The target is an MmyB-like transcription regulator ligand binding domain-containing protein from Actinomycetes, with the sequence: MRQSILDLVHRLPGAAAFVTSATLEVLAWNELAAALMEDFSALPRRDRNLARRAFLGPRAEGRRLYGVSDAAAFERHAARRLRTAAVRYPDDPEVSGLTRELLDGSEEFARLWDAREVDDEPTVRKTFRHPLVGPVAVNCDALELSDRDQQVVIYTAVPGSSAEEALRLLSVIGTQRMTTPG

The starting design is a 72-residue minibinder: SRKKRRHLAEVQEINHLLVKLLDEPDHARVRANLRKLRRELERIYADSDDPIVKARVNFGLMIVEKLREDNA

Here is the predicted structure of the unmutated complex.
Amino acid sequence: MRQSILDLVHRLPGAAAFVTSATLEVLAWNELAAALMEDFSALPRRDRNLARRAFLGPRAEGRRLYGVSDAAAFERHAARRLRTAAVRYPDDPEVSGLTRELLDGSEEFARLWDAREVDDEPTVRKTFRHPLVGPVAVNCDALELSDRDQQVVIYTAVPGSSAEEALRLLSVIGTQRMTTPG
Amino acid sequence: SRKKRRHLAEVQEINHLLVKLLDEPDHARVRANLRKLRRELERIYADSDDPIVKARVNFGLMIVEKLREDNA
Repeated sequence: MRQSILDLVHRLPGAAAFVTSATLEVLAWNELAAALMEDFSALPRRDRNLARRAFLGPRAEGRRLYGVSDAAAFERHAARRLRTAAVRYPDDPEVSGLTRELLDGSEEFARLWDAREVDDEPTVRKTFRHPLVGPVAVNCDALELSDRDQQVVIYTAVPGSSAEEALRLLSVIGTQRMTTPG
Repeated sequence: SRKKRRHLAEVQEINHLLVKLLDEPDHARVRANLRKLRRELERIYADSDDPIVKARVNFGLMIVEKLREDNA
């Protein structure tokens, strides 16, 4: 990953930003992304994968993937992205290993893997269900880094919104002092 | 529950006020308002049996402590 992209992610004021691989591994993140989602630095590398999180991860109040309002759309996106990676990298054991794990562990993934869905529109807004600040509604933007099959994902709040206030408070604390509900 | 919804609304209002204090340049004014908001958070904590309410109150108290240190 280019140093200029790392610098961009870490220098964005007021936005949660992170970088994903072709298989949805989180490769880099700023502190606000970690506070909004989870502290990826506290996870082993294999657990920094958003596809694994979405299909096999824990539920909080019946919802996986941080309670996002677009979970079903993200699941379709993840299945399509992994299928593309499997075609492009047919001999990569990380790609096939992840795909096998998801097929074996998730009926939802298996159904999506067998489906041929097209014309899925990108998510441009979603709401996180954050345990400490409540709902956080954000605009979603993604930038393709085609020379490395990577995406930069950026979440921003509408100025003056309660979501902007929530992100500002999360910025004050970061991840190291947060408590989770029991 | 109506009690839980009331407590969550109270914490949300306190968070709004804490955001305003992030922008307040007068350290003494920040300290005075923080003392008031801390007492309100502590009251909600004592009155609630709900773990979500308590977690959100604890987050607010962490903000209060950080702002107190920054404005000492």

The site centres on a target helix carrying the charged Glu165 and Arg168 and the hydrophobic Leu169, Leu170, Val172 and Ile173. Target Leu132 and Val133 extend this nonpolar surface, which the binder meets with helices 1 and 3. All structures, and the effects of all substitutions, are inferred from computation rather than measured. Each variant is made from and compared with the current lead, initially the starting design, and all substitutions are in the binder.

## Variant 1

Val19Ala shortens a helix 1 side chain that rests against target Glu165, Arg168 and Leu169. The substitution is predicted to be beneficial, and the variant becomes the current lead. Ala19 still touches Glu165 and Leu169 but no longer reaches Arg168. Alanine is small and favors helices, so it may let helix 1 settle more comfortably against the target.

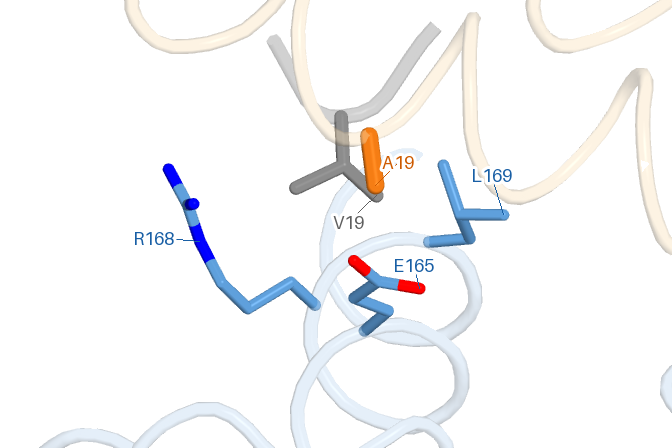
Val19Ala, with the old side chain in gray, the new one in orange, and target Glu165, Arg168 and Leu169 in blue. These views use one predicted model apiece and draw its polar contacts as dashes; the text goes by what most predictions agree on, which may be fewer bonds.

## Variant 2

Lys20Arg, Pro51Val, Ala55Thr and Arg56Lys are made together. Lys20 has no persistent target contact, Pro51 and Ala55 lie by target Pro181, and Arg56 touches target Leu132 while hydrogen bonding to the Pro131 backbone. Predicted affinity decreases, and the lead is unchanged. The binder adopts a different pose, with Lys56 forming a salt bridge to target Asp141 and Thr55 grazing the same region. No single substitution can be blamed.

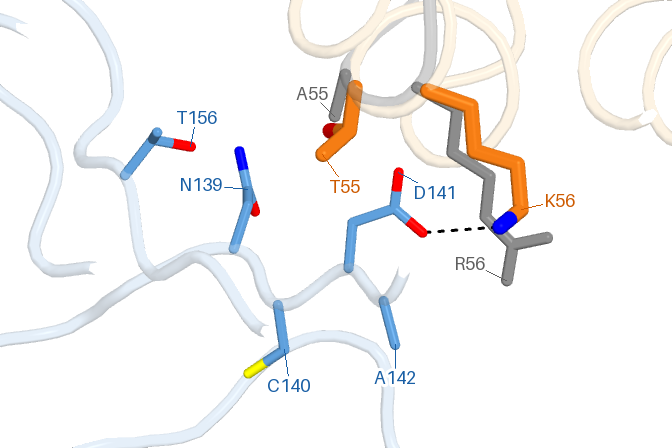
Arg56Lys and Ala55Thr near target Asn139, Cys140 and Asp141, with the previous binder superimposed on the new pose.

## Variant 3

Arg56Val alone replaces the helix 3 arginine that meets target Pro131 and Leu132. The variant is predicted to bind far worse and is dropped. It cannot be placed reliably on the target. Valine may be too short to cover Leu132, and its β-branched shape is poorly suited to a helix.

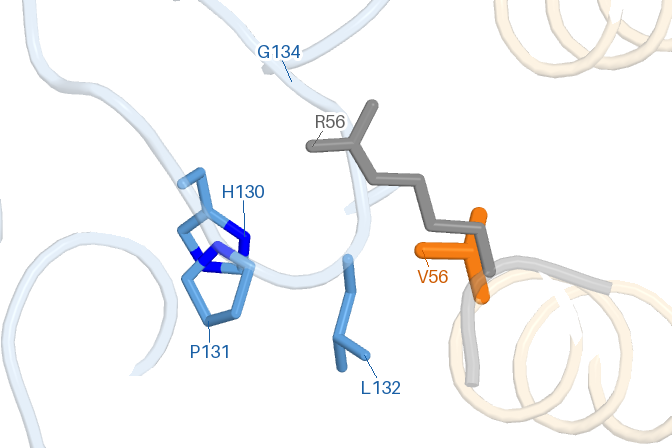
Arg56Val, overlaid on the earlier pose, beside target His130, Pro131 and Leu132.

## Variant 4

Leu22Val trims a helix 1 residue lying against target Arg168 and Val172. Predicted affinity increases, making this the current lead. Val22 touches the same two residues, so the contacts do not explain the gain.

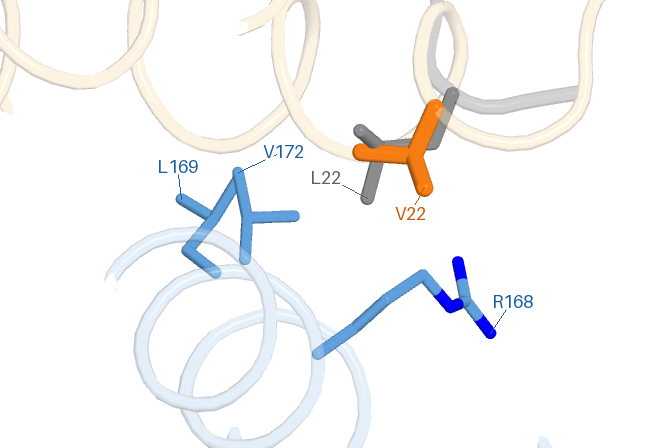
Leu22Val beside target Arg168, Leu169 and Val172.

## Variant 5

Asn15Met exchanges a polar helix 1 residue, in contact with target Leu169, for a longer, nonpolar one. It is predicted to be deleterious and is not kept. Met15 also touches only Leu169, suggesting that its extra length and flexibility bring little in return.

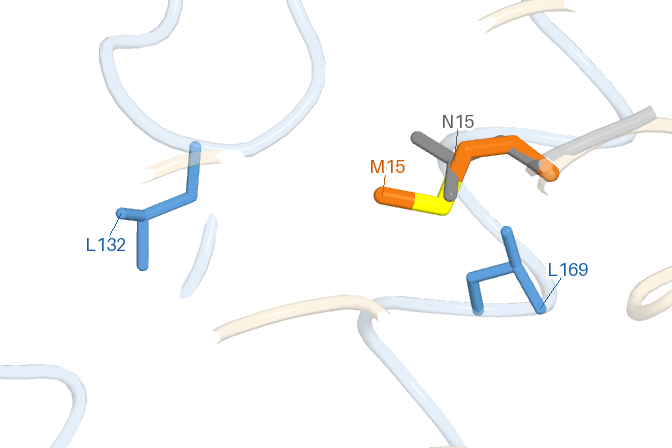
Asn15Met near target Leu132 and Leu169.

## Variant 6

Val22Leu restores the original leucine, alongside Ser48Thr, Val53Ile and Met62Gln. Val22 contacts target Arg168 and Val172, and Met62, on helix 3, contacts target Ile173 and Met178. Ser48 in a loop and Val53 on helix 3 have no lasting target contacts.

The combination is predicted to bind better, and all four substitutions pass into the current lead. Gln62 retains Ile173 and hydrogen bonds to the backbone of target Arg177, Leu22 keeps the same partners, and the other two remain off the interface. Glutamine is similar in length to methionine but has a polar tip suited to exposed loop backbone. That may contribute, although its effect is not isolated.

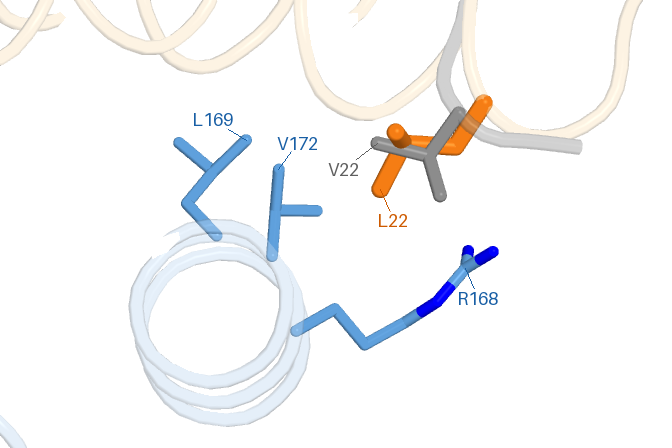
Val22Leu next to target Arg168, Leu169 and Val172.

## Variant 7

Leu22Glu, Gln62Arg, Glu65Arg and Arg68Glu alter the charge at four positions. Leu22 lies on target Arg168 and Val172, and Gln62 meets target Ile173 and Arg177, while the other two make no regular contact. Predicted affinity falls sharply, and the lead stands. No dependable binding geometry emerges. Placing charges against the nonpolar Val172 and Ile173 is one plausible cause.

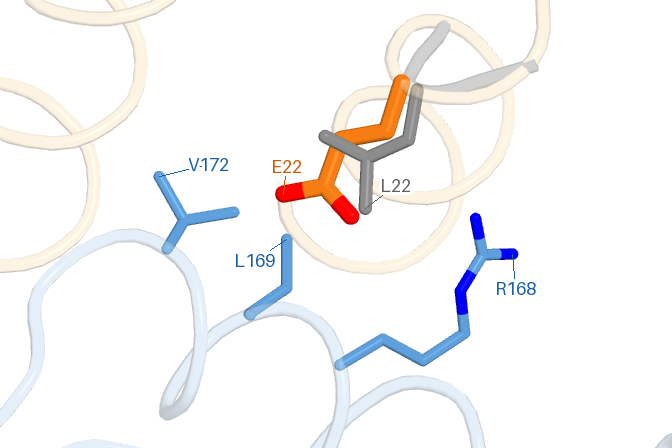
Leu22Glu, overlaid on the earlier pose, with target Arg168, Leu169 and Val172.

## Variant 8

This variant combines Asn15Phe, Ala19Val, Ile63Phe and Asp70Glu. Asn15, Ala19 and Ile63 all touch target Leu169, with Ala19 also meeting target Glu165 and Ile63 target Val172 and Ile173. Asp70 lies off the interface. The set is predicted to be strongly deleterious and is discarded. These contacts persist, and Val19 regains target Arg168. Three larger side chains may crowd the space around Leu169.

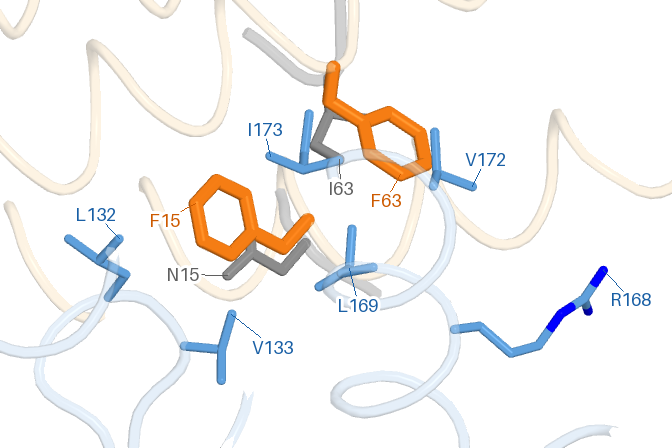
Ile63Phe and Asn15Phe with target Leu132, Val133, Leu169, Val172 and Ile173.

## Variant 9

His16Tyr replaces a helix 1 histidine that rests on target Glu165 and hydrogen bonds to it. The variant is predicted to bind much worse, so His16 stays. Tyr16 remains against Glu165 but loses the hydrogen bond, probably because its hydroxyl sits farther out than the ring nitrogens of histidine.

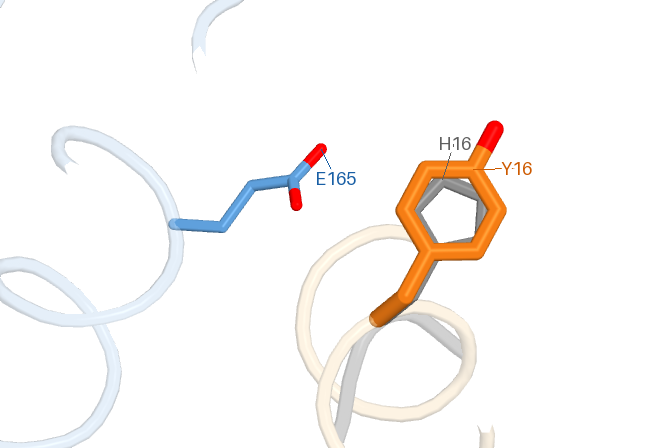
His16Tyr beside target Glu165.

## Variant 10

Ile63Phe, now on its own, enlarges the helix 3 residue seated among target Leu169, Val172 and Ile173. Predicted affinity decreases, and the lead keeps Ile63. Phe63 has the same partners, but binder Ala19 loses Leu169, while binder Asn58 picks up target Pro181. The ring may prop helix 1 away from the target, which could account for part of the loss in variant 8.

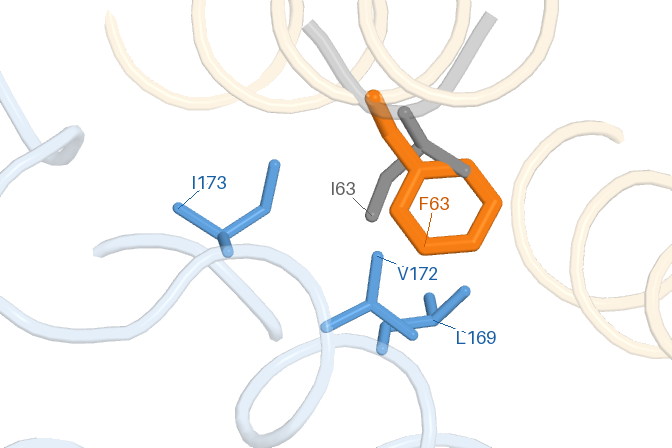
Ile63Phe among target Leu169, Val172 and Ile173.

## Variant 11

Asn15Tyr, Ala19Val, Gln62Ala and Ile63Phe change the three residues around target Leu169 and the glutamine that meets target Ile173 and Arg177. A large drop in predicted affinity follows, and none is kept. Tyr15 adds target Val133 and a hydrogen bond to the target Leu132 backbone, whereas Ala62 only brushes its partners and loses its hydrogen bond. The new contacts apparently cannot offset that loss and the likely crowding from Val19 and Phe63, though the effects are not separable.

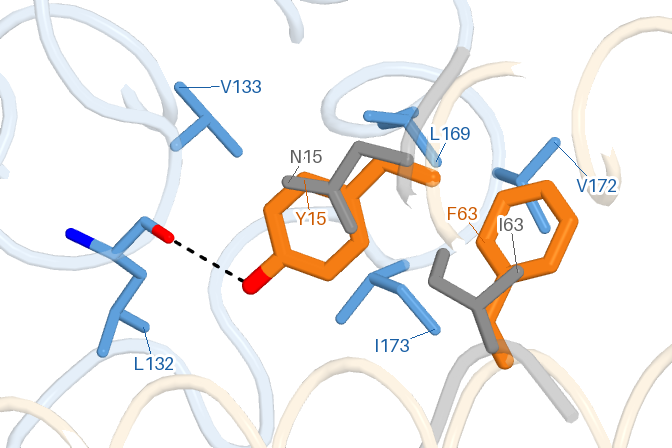
Ile63Phe and Asn15Tyr with target Leu132, Val133, Leu169, Val172 and Ile173.

## Variant 12

Asp23Ser, Arg56Pro, Phe59Asp and Lys66Ile all fall at the interface. Asp23 forms a salt bridge with target Arg168, Arg56 meets target Pro131 and Leu132, and Lys66 lies on target Val172. Phe59 spans target Leu132, Val133, Leu169, Leu170 and Ile173. The variant is predicted to bind far worse and is set aside. Its position on the target is uncertain. A carboxylate facing the hydrophobic patch, a proline within helix 3 and removal of the salt bridge could each contribute.

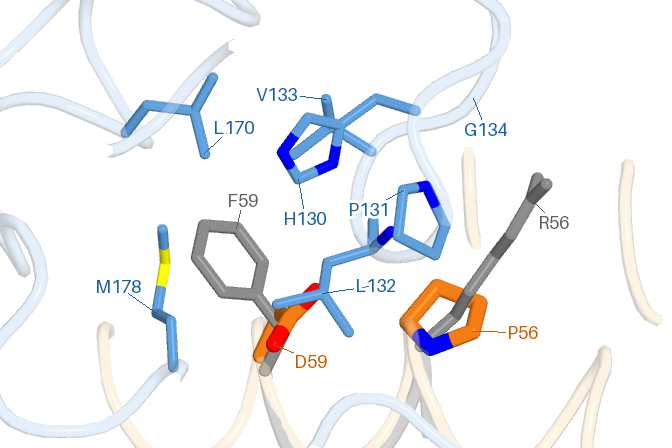
Phe59Asp and Arg56Pro, overlaid on the earlier pose, near target Pro131, Leu132, Val133 and Leu170.

## Variant 13

Phe59Leu puts a smaller hydrophobic side chain in place of the ring that links target Leu132 and Val133 to the target helix. The substitution is predicted to be deleterious, and Phe59 is retained. Leu59 holds target Leu132 and Ile173 but loses Val133, Leu169 and Leu170. Covering this patch seems to take the breadth of the ring as well as its hydrophobicity.

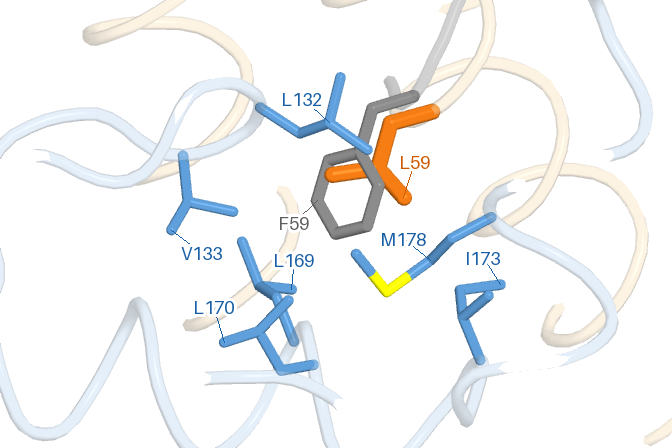
Phe59Leu with target Leu132, Val133, Leu169, Leu170 and Ile173.

## Variant 14

Ala19Met, Leu22Tyr and Ala55Gly accompany Phe59Leu. Ala19 and Leu22 line the target helix, Ala55 grazes target Leu132, and Phe59 covers the hydrophobic patch. Predicted affinity decreases greatly, leaving the lead in place. The binder shifts, bringing Met19 and Tyr22 onto target Leu8 and Leu59 onto target Asp141 and Ile154, while binder Asp23 and Arg56 lose their partners. Added bulk on helix 1 and a smaller anchor on helix 3 may together disfavor the original fit.

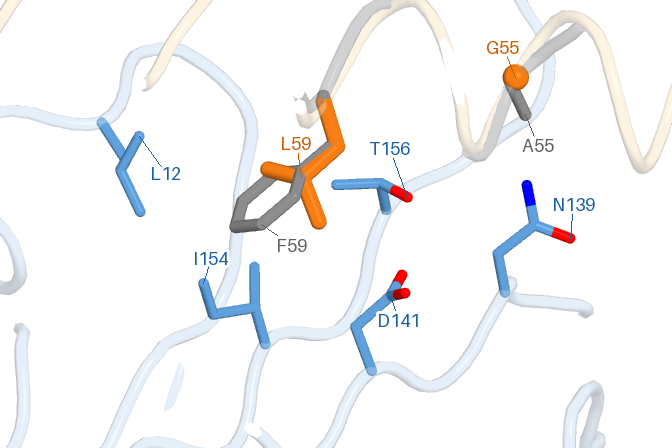
Phe59Leu and Ala55Gly near target Asn139, Asp141 and Ile154, with the previous binder superimposed on the new pose.

## Variant 15

Arg56Gln removes the charge from the residue that touches target Leu132 and hydrogen bonds to the target Pro131 backbone. It is predicted to be roughly neutral, and the lead keeps Arg56. Gln56 maintains the Leu132 contact without the hydrogen bond. Taken with Arg56Val, this suggests that a long, helix-compatible side chain matters more here than the charge or that bond.

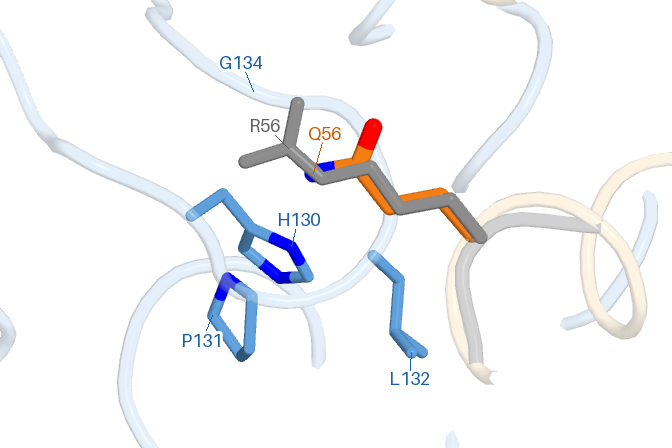
Arg56Gln beside target His130, Pro131 and Leu132.

## Variant 16

Ile63Trp introduces the largest side chain where isoleucine meets target Leu169, Val172 and Ile173. The variant is predicted to bind much worse and is not adopted. Trp63 keeps these contacts and adds a hydrogen bond to the Leu169 backbone, but binder Ala19 loses Leu169 and binder Leu22 loses Val172. As with phenylalanine, bulk appears to wedge helix 1 away, and the larger ring costs more.

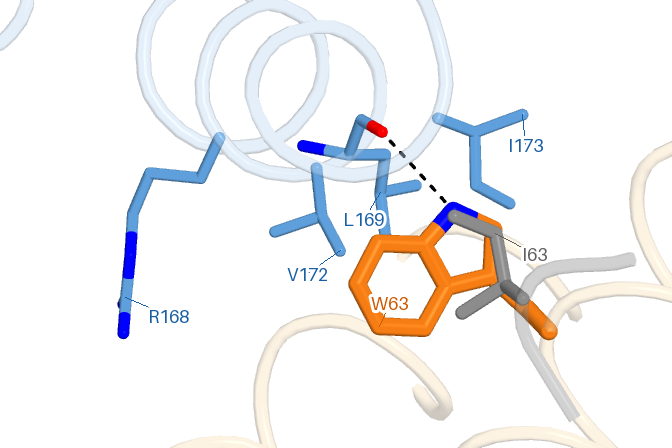
Ile63Trp with target Arg168, Leu169, Val172 and Ile173.

## Variant 17

Leu18Trp enlarges a helix 1 residue in only glancing contact with target Leu169. It is predicted to be strongly deleterious, and Leu18 remains. There is no reliable placement from which to read new contacts. Tryptophan may disturb the packing of the binder's own helices or obstruct its approach to the target.

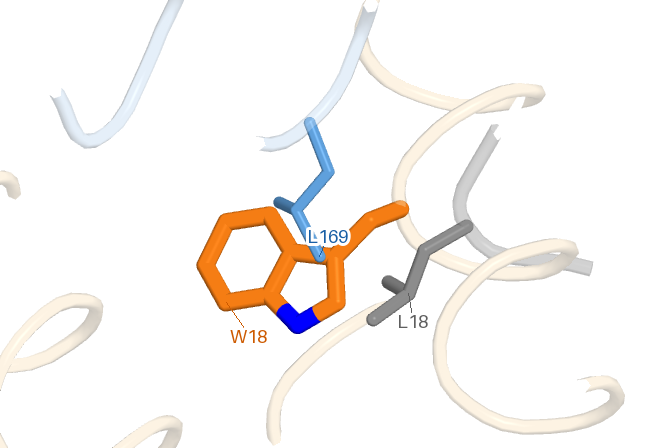
Leu18Trp near target Leu169.

## Variant 18

Lys66Leu replaces the helix 3 lysine that lies against target Val172. Predicted affinity drops steeply, and the substitution is not carried forward. The binder docks differently, with Leu66 against target Arg11. Lysine offers a nonpolar stem with a water-compatible tip, whereas leucine may enlarge the binder's hydrophobic face and make its orientation less specific.

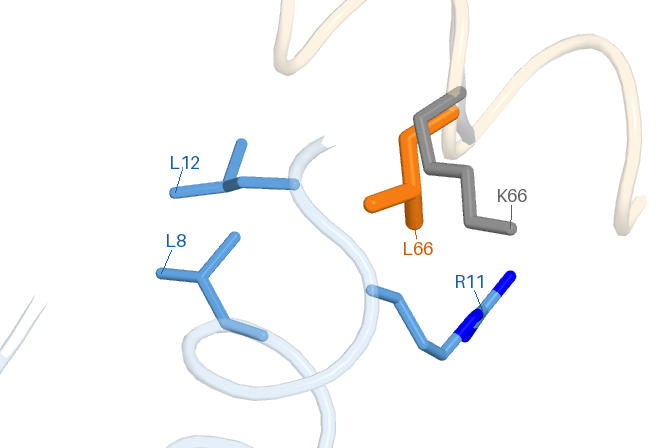
Lys66Leu near target Leu8, Arg11 and Leu12, with the previous binder superimposed on the new pose.

## The resulting design

The best design overall is variant 6: SRKKRRHLAEVQEINHLLAKLLDEPDHARVRANLRKLRRELERIYADTDDPIIKARVNFGLQIVEKLREDNA

It differs from the start by Val19Ala, Ser48Thr, Val53Ile and Met62Gln, position 22 having returned to leucine. It is predicted to bind far better than the starting design, and its interface is modelled with confidence.

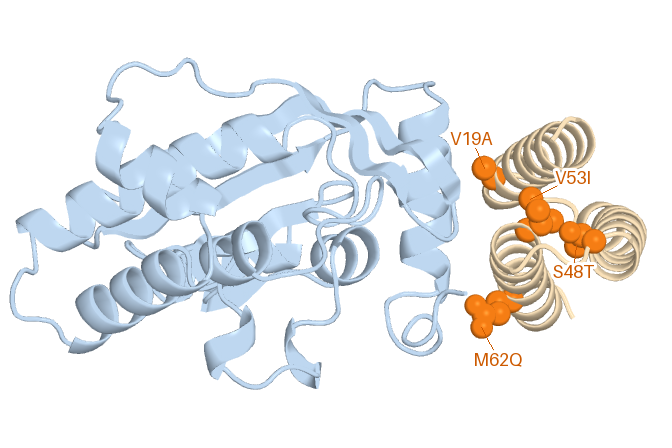
The whole final complex, with the target in pale blue, the binder in pale orange and side chains that differ from the start as orange spheres.

## What the target favors

The predictions favor a closely fitted hydrophobic centre on binder helix 3. Phe59 spans the patch between target Leu132 and Ile173, which leucine covers incompletely, while position 63 suits isoleucine better than an aromatic ring. Helix 1 does best with modest side chains: Asn15, Leu18, a small Ala19, and an aliphatic residue at 22. Valine is preferred there in the direct comparison, although the best design carries leucine.

Around this centre, the predictions favor polar binder residues: His16 hydrogen bonded to target Glu165, Lys66 beside target Val172, and a long side chain such as arginine or glutamine at 56, against target Leu132. The best design also pairs Asp23 with target Arg168 and Gln62 with the target Arg177 backbone, though neither is tested alone.

The changes to avoid are added bulk around target Leu169, a smaller residue at 59, valine at 56, hydrophobic replacements at 15 or 66, and probably charges facing the nonpolar patch. An extra hydrogen bond does not ensure higher predicted affinity, which appears to depend more on keeping both binder helices seated on the target.